Target, a bacterial DUF402 domain-containing protein: MRVTPAPGDVVRVVMTKWGRRPHWEFDGVLLGSDHHGDWIGLSTGSTMSRPGADYVAPVDQVILVPAPGANAERGWVATFHAAHGPVHTYVDMTTPPYWDRFEVHAVDLDLDVIRGTAGRVWVDDEDEFAQHRVELGYPDEIVELAVATAERVHRAVLDEAAPFDGSAGTWLNLLAHR

Starting design, a 72-residue minibinder: MTAEEFKRNLEEALELFQKAVEEGDKELAREQLERLKELREAARSNPELKNVWDAFKQAYIKQRDDFRDKFQ

Computed backbone of the complex, before any changes:
């Protein structure tokens, strides 16, 4: 029995809010890995759950969990949507994700970098971040990580720098033909 | 307001917003956008409502983008 996932395995994404508060949880399929990180597929019709609410994926999506490295460079999880979805790219600012067997864990830090379907890029939920850093008691180093990562990712998405350079297309194609 | 009432209000506002944008009814679209902003604000201080809001956030983003594209 394997103790780490391999391509084709079902894996679980476990996102929380600061203080071990429940957030999104859902199953996906590990598609594989490259130098950017681990790629998880979420097919159209899949359910994503949080306390008291479900979301049904309207299009195929692939999630990039950044490769091991310096924590300052890994404070995000990116989701790339297939055509005709509600957004093109949705990057959550998080604590550095980590694997525990077949589960990947990250704490969502509110800030998001989004590319809409019309190509506009923005940082979202700054007011929620300002509220939560006080109410949930974010340590200074977590605040600094979230802000710095959002600035860096915002630039990378705007510039279409790797991995926001269309690399997800290969993984979306793989998911669609499974 | 209960989570069920909030969900119904949110779904209605999103549906009316989407239709208003599609039909070019800028005044109705603005009214529904303000309603959606009020619902978002109500959810900010209530974890149960926030959970519901987050399930519709991407629909809100899509329709807000559509509004901006239509009525720039």

The site is a stretch of target strands and loops with a short helical segment at one edge. It has an acidic region (D112, D124, D125, D127, E128), a largely nonpolar patch (Y55, P86, V87, Y90, I114, W122) and two arginines, R50 and R120. The binder lays its helix 3 across the site, while helix 2 meets the acidic edge. All the structures here are computed, and each outcome is a predicted shift in binding that nobody has measured.

Every edit is in the binder, and each variant is compared with the incumbent, the best design up to that point.

## Variant 1: R44M

R44M is predicted to be helpful. The arginine, on helix 2, forms a salt bridge with target D127. Methionine gives that up but lies against both D127 and E128, and the position gains a backbone hydrogen bond with target Q131.

Nearby, binder R40 now pairs with D125 and D127, and binder I61 reaches target I114. Binder K57 and D69 lose their salt bridges to D124 and R120, and Q58 loses touch with Y90. A plausible reading is that R40 takes over the charge pairing while methionine fits along the target helix. This variant becomes the incumbent.

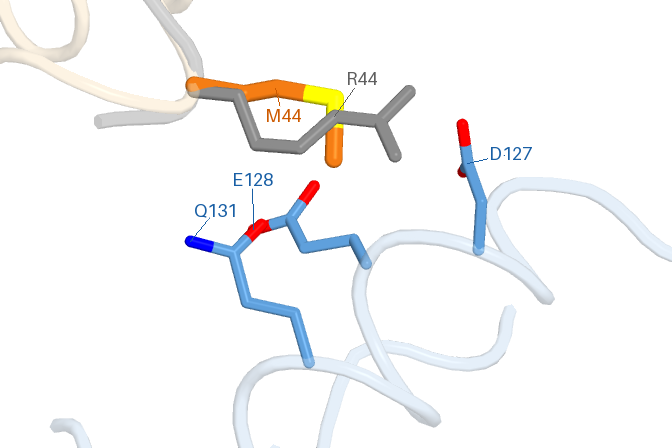
R44M beside target D127, E128 and Q131, with the old side chain in gray, the new one in orange and the target's residues in blue. Only one of the repeated predictions is pictured each time, with dashes for its possible hydrogen bonds; the discussion ignores those that don't recur across predictions.

## Variant 2: R68K

R68K leaves the modelled interface about as good as it was. Arginine 68, late in helix 3, rests against target R120, whereas lysine only grazes it. Binder K57 regains its salt bridge with D124. Both versions put a positive charge beside another, which may be why there is little to choose between them. The edit is not kept.

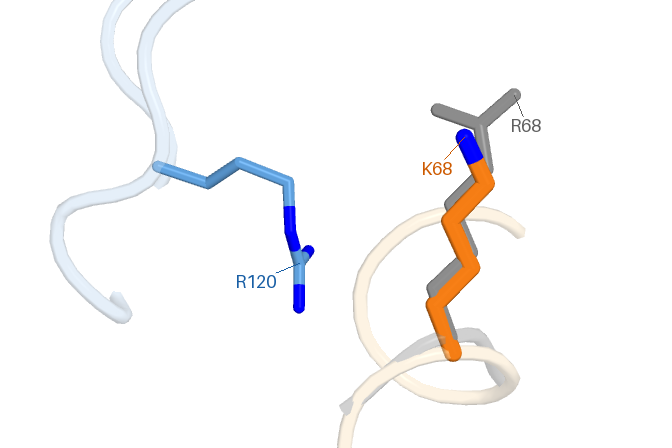
R68K next to target R120.

## Variant 3: R40N+K50E+D65N

With R40N+K50E+D65N, the modelled interface deteriorates sharply. Asparagine 40 loses the salt bridges to target D125 and D127. Position 50, once paired with target E128, now puts a negative charge beside it, though it finds a hydrogen bond to H132. Asparagine 65 stays against target W122, but its salt bridge to R120 becomes a neutral hydrogen bond.

Each edit undoes a charge pairing, which probably explains the drop, although their shares cannot be separated. The incumbent stays.

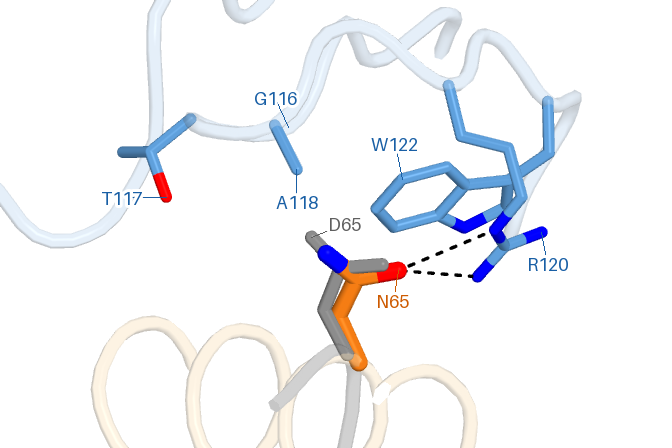
D65N among target G116, T117, A118, R120 and W122.

## Variant 4: Q58N

Q58N alone is predicted to be very harmful. Glutamine 58, in the middle of helix 3, hydrogen-bonds to target Y55 and leans on P86. With asparagine, the binder can no longer be placed reliably, so there are no new contacts to inspect. Asparagine may be too short to make glutamine's hydrogen bond and too polar to suit the surrounding rings. The edit is dropped.

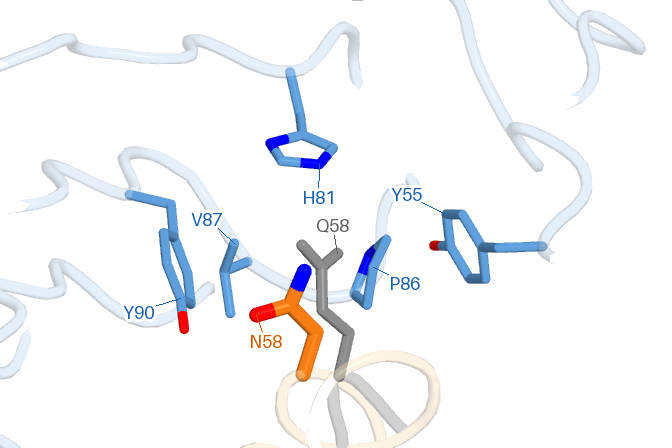
Q58N with target Y55, H81, P86, V87 and Y90.

## Variant 5: M44L

M44L is predicted to be harmless, with no real gain either. Leucine keeps the contact with target E128 and the backbone hydrogen bond with Q131 but lets go of D127, which now has binder E41's like charge close by. Either aliphatic side chain seems to serve here, and methionine stays.

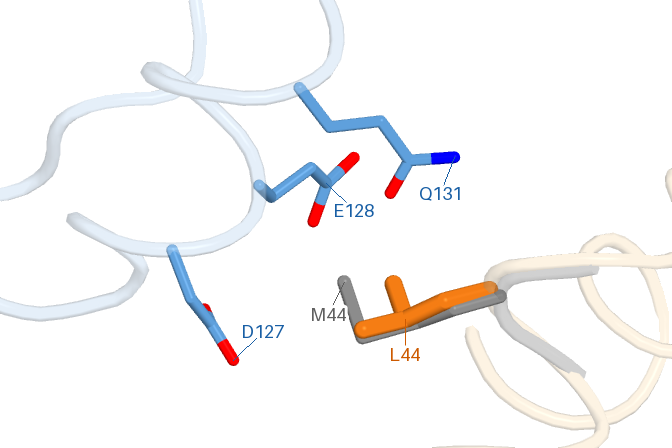
M44L alongside target D127, E128 and Q131.

## Variant 6: K50A+D54G+R68I

The modelled interface improves with K50A+D54G+R68I. Alanine 50 gives up the salt bridge to target E128, and glycine 54 gives up the one to target R50, leaving both positions with only glancing contacts. Isoleucine 68 lies against target R120 as the arginine did, but without a positive charge. The K57 and D69 salt bridges, to target D124 and R120, are both present again.

Removing the like charge beside R120 may help, and exposed salt bridges often earn little once the cost of shedding water is paid. No edit is isolated, so all that is clear is that the pairs at 50 and 54 are dispensable in this combination. All three edits enter the incumbent.

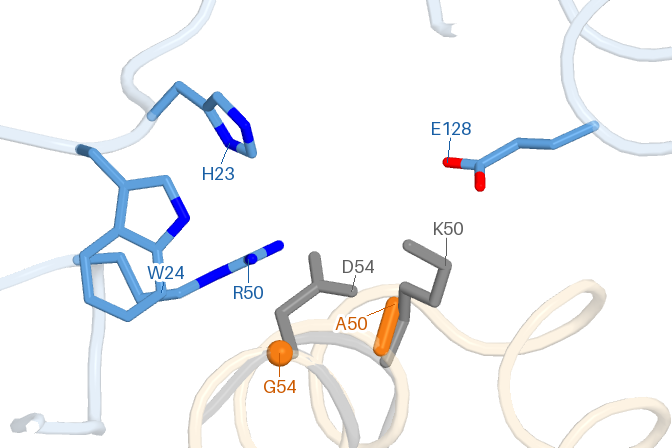
D54G and K50A near target H23, W24, R50 and E128.

## Variant 7: N51F+A55G+R64H

N51F+A55G+R64H is predicted to be severely harmful. In the incumbent, N51 hydrogen-bonds to target R50 and the backbone of P51, A55 brushes the strands around target Y55, and R64 pairs with target D124. The variant has no trustworthy docked arrangement.

Phenylalanine cannot make the amide's hydrogen bonds, and histidine is shorter than arginine and mostly uncharged. A glycine right after G54 could also loosen the helix. Any of these might be responsible, and none is kept.

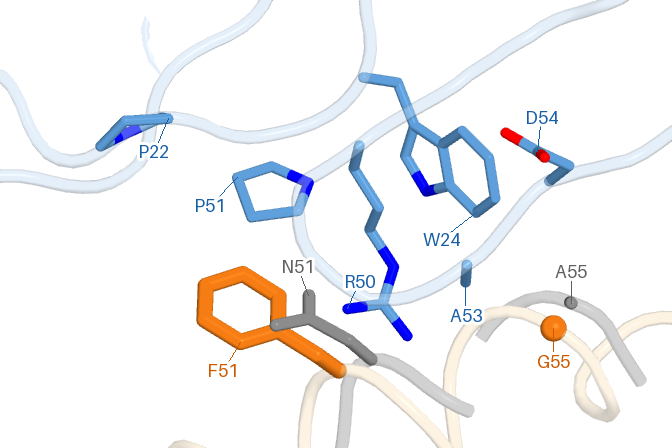
N51F and A55G with target P22, W24, R50, P51, A53 and D54.

## Variant 8: N51Y+I61P+R64H

N51Y+I61P+R64H also makes the modelled interface deteriorate badly, and the binder's position is again uncertain. Besides changing the same contacts at 51 and 64, it removes the isoleucine that sits among target V87, I114 and W122. Proline has no backbone NH and tends to kink a helix, so it is an obvious suspect, but the previous variant fares very poorly without it. The incumbent is unchanged.

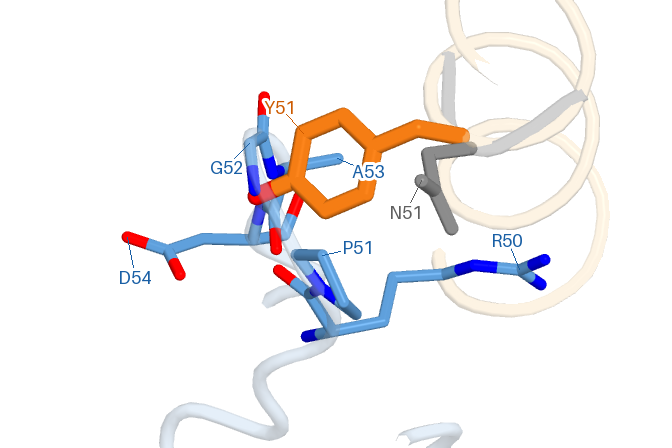
N51Y, overlaid on the earlier design's pose, with target R50, P51, G52, A53 and D54.

## Variant 9: T2D+M44R+Q58F

Taken together, T2D+M44R+Q58F is predicted to be harmless. Position 2 is away from the interface with either residue. Arginine 44 restores the salt bridge to target D127 and keeps the Q131 contacts. Phenylalanine 58 trades the hydrogen bond to Y55 for broad contact with target Y55, H81, P86, V87 and Y90, while the K57 to D124 and D69 to R120 pairs lapse.

Position 58 can evidently do without its hydrogen bond in this setting. Since the variant also reverses a helpful edit, a gain at 58 might be masking a loss at 44, but that is untested. Nothing is carried forward.

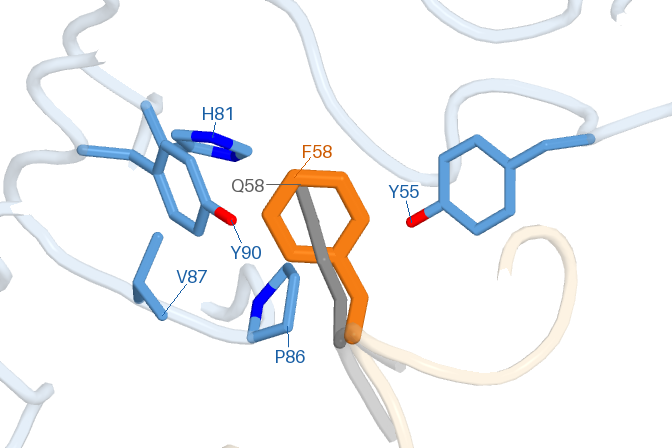
Q58F amid target Y55, H81, P86, V87 and Y90.

## Variant 10: Q72E

Q72E makes no appreciable difference to predicted binding. This is the binder's last residue, and neither glutamine nor glutamate holds a lasting contact with the target. A negative charge on a loose end seems to gain nothing from target R120, and glutamine stays.

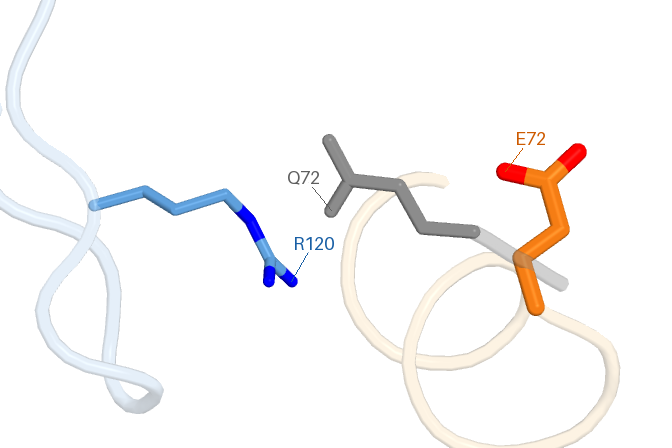
Q72E shown with target R120.

## Variant 11: N51E

For N51E, the predicted harm is large. Asparagine 51, early in helix 3, sits against target P51 and hydrogen-bonds to its backbone and to R50. With glutamate, the model settles on no dependable complex.

An acid beside an arginine looks attractive, but glutamate is longer and cannot donate a hydrogen bond to a backbone carbonyl. The fit of the small amide probably matters more than charge. This single edit also makes position 51 a credible contributor in variants 7 and 8. Asparagine is retained.

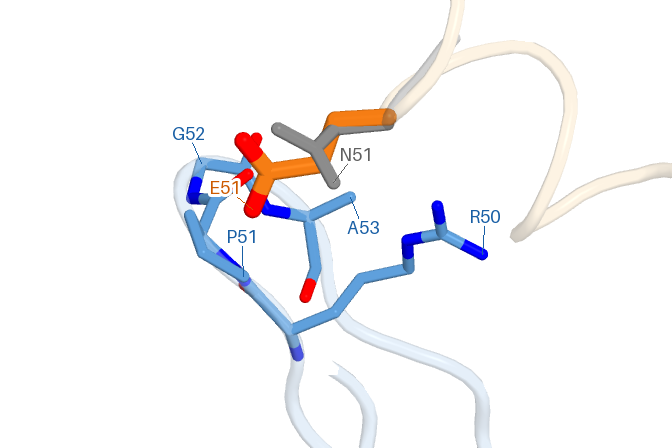
N51E, overlaid on the earlier design's pose, near target R50, P51, G52 and A53.

## Variant 12: R40M+M44Q+D69S

Under R40M+M44Q+D69S, the modelled interface deteriorates greatly. The edits remove the charge that pairs with target D125 and D127, the methionine lying along D127 and Q131, and the acid that pairs with R120. No convincing bound geometry remains.

As in variant 3, a large drop accompanies the loss of charge at 40, which points toward that position without proving it. The incumbent stands.

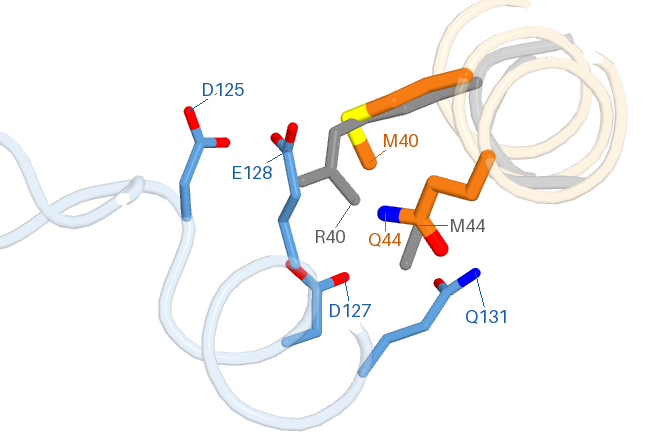
M44Q and R40M, overlaid on the earlier design's pose, with target D125, D127, E128 and Q131.

## Variant 13: E41R+K62Q+R64K

E41R+K62Q+R64K is predicted to be harmful. Arginine 41 removes a like charge near target D127 but makes no stable contact of its own. Glutamine 62 still touches target P86 and loses the hydrogen bond to T117. Lysine 64, despite keeping the charge, does not hold the salt bridge to D124.

The losses at 62 and 64 seem the likelier cause, and the latter suggests that arginine's reach matters. These edits are set aside.

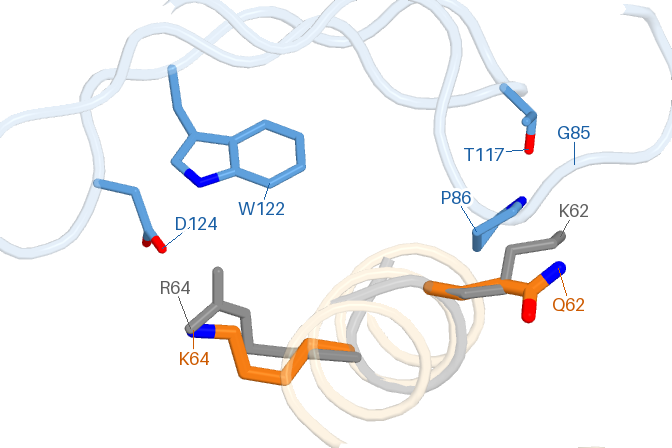
K62Q and R64K with target G85, P86, T117, W122 and D124.

## Variant 14: M44D+I61A+D69N

The modelled interface deteriorates with M44D+I61A+D69N. Aspartate 44 brings a negative charge to the acidic edge and loses contact with the target. Alanine 61 only skims W122, where isoleucine fills the space among V87, I114 and W122. Asparagine 69 drops the salt bridge to R120.

Unedited binder K57, Q58 and K62 lose polar contacts too, as though helix 3 were less well seated. Lost packing is a reasonable explanation, though no one edit can be blamed, and the incumbent remains.

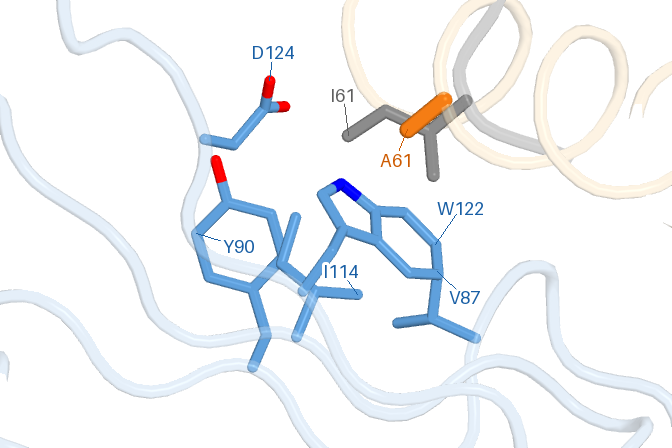
I61A facing target V87, Y90, I114, W122 and D124.

## Variant 15: N51Q+I61W+D65E

N51Q+I61W+D65E enlarges three side chains and is predicted to be harmful. Glutamine 51 still bonds to target R50 but misses the P51 backbone. Tryptophan 61 leaves V87, keeps I114 and W122, and extends to Y90 and D124, hydrogen-bonding to the latter. Glutamate 65 preserves the R120 salt bridge and the W122 contact.

Meanwhile, binder K57 loses Y90 and D124, and K62 loses T117. The added bulk may disturb these neighbours, so new contacts at an edited position need not mean a better interface. The variant is not adopted.

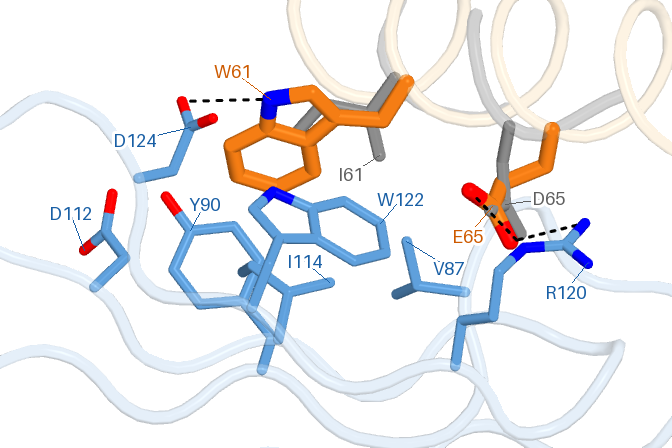
I61W and D65E with target V87, Y90, D112, I114, R120, W122 and D124.

## Variant 16: V21I+S45Q+Q58L

V21I+S45Q+Q58L is predicted to be helpful. Position 21, on helix 1, stays clear of the target, and glutamine 45 makes only a faint new contact with Q131. Leucine 58 exchanges the hydrogen bond to Y55 for nonpolar contact with target Y55, P86 and Y90. The K57 to D124 and D69 to R120 pairs disappear, as they did in variant 1, so neither looks essential.

Leucine is the likeliest contributor, although it is not tested alone. It is about the size of asparagine, so the contrast with variant 4 suggests that a nonpolar surface suits these rings. All three edits join the incumbent.

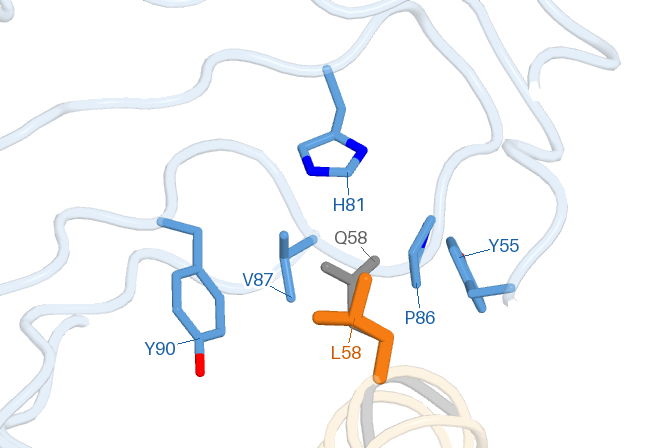
Q58L surrounded by target Y55, H81, P86, V87 and Y90.

## Variant 17: R40K

R40K is predicted to be harmless. Lysine keeps the salt bridges to target D125 and D127 and adds a contact with E128, for no net benefit. Positive charge seems to be what counts here, and the incumbent keeps its arginine.

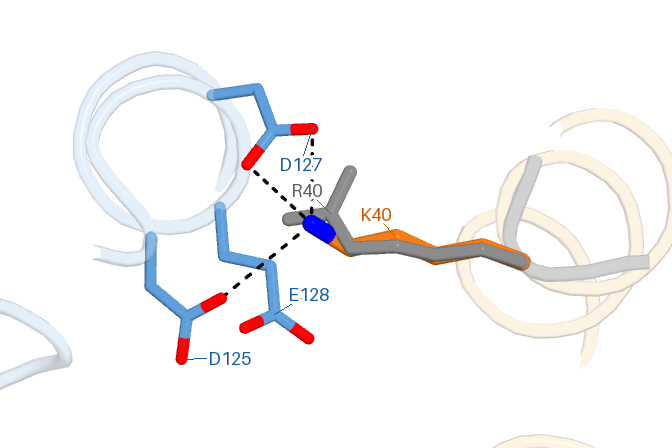
R40K beside target D125, D127 and E128.

## The final design and what the target favors

The best design overall is variant 16, which carries V21I+R44M+S45Q+K50A+D54G+Q58L+R68I. Its predicted binding is far better than that of the start, and its interface is modelled with confidence.

Final sequence: MTAEEFKRNLEEALELFQKAIEEGDKELAREQLERLKELREAAMQNPELANVWGAFKLAYIKQRDDFIDKFQ

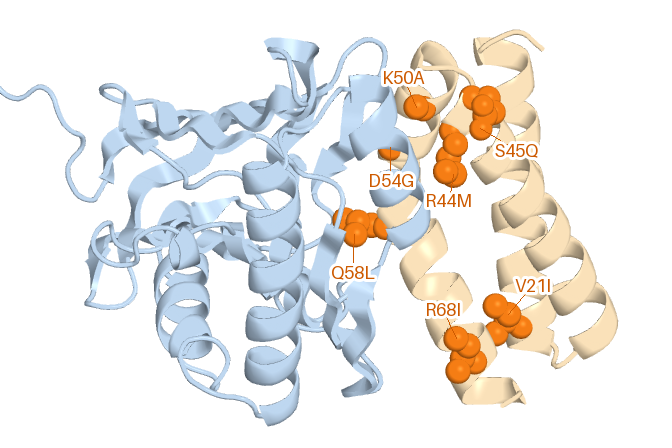
The final complex, with the target in pale blue, the binder in pale orange and the side chains that differ from the start as orange spheres.

The predictions favor a nonpolar centre on helix 3, with leucine at binder position 58 against target Y55, P86 and Y90, and isoleucine at 61 against I114 and W122. Variants with a much smaller or larger residue at 61 fare worse, though always with other edits present. Methionine or leucine suits position 44 along the target helix, and the best design has isoleucine at 68 beside R120.

Around that centre, they favor arginine or lysine at 40 for target D125 and D127, arginine at 64 for D124, and an acid at 65 for R120. K57, never edited, holds D112, D125 and Y90, while K62 reaches P86 and T117. Asparagine at 51 ties the binder to target R50 and P51, and every variant replacing it is predicted to bind worse.

The clearest things to avoid are glutamate at 51 and asparagine at 58, each predicted to be very harmful alone. Combined edits also argue against neutralizing position 40, placing acids at 44 or 50 near the target's acidic edge, and putting proline in helix 3. The salt bridges from binder positions 44, 50, 54 and 69 appear expendable, since the best design has none of them.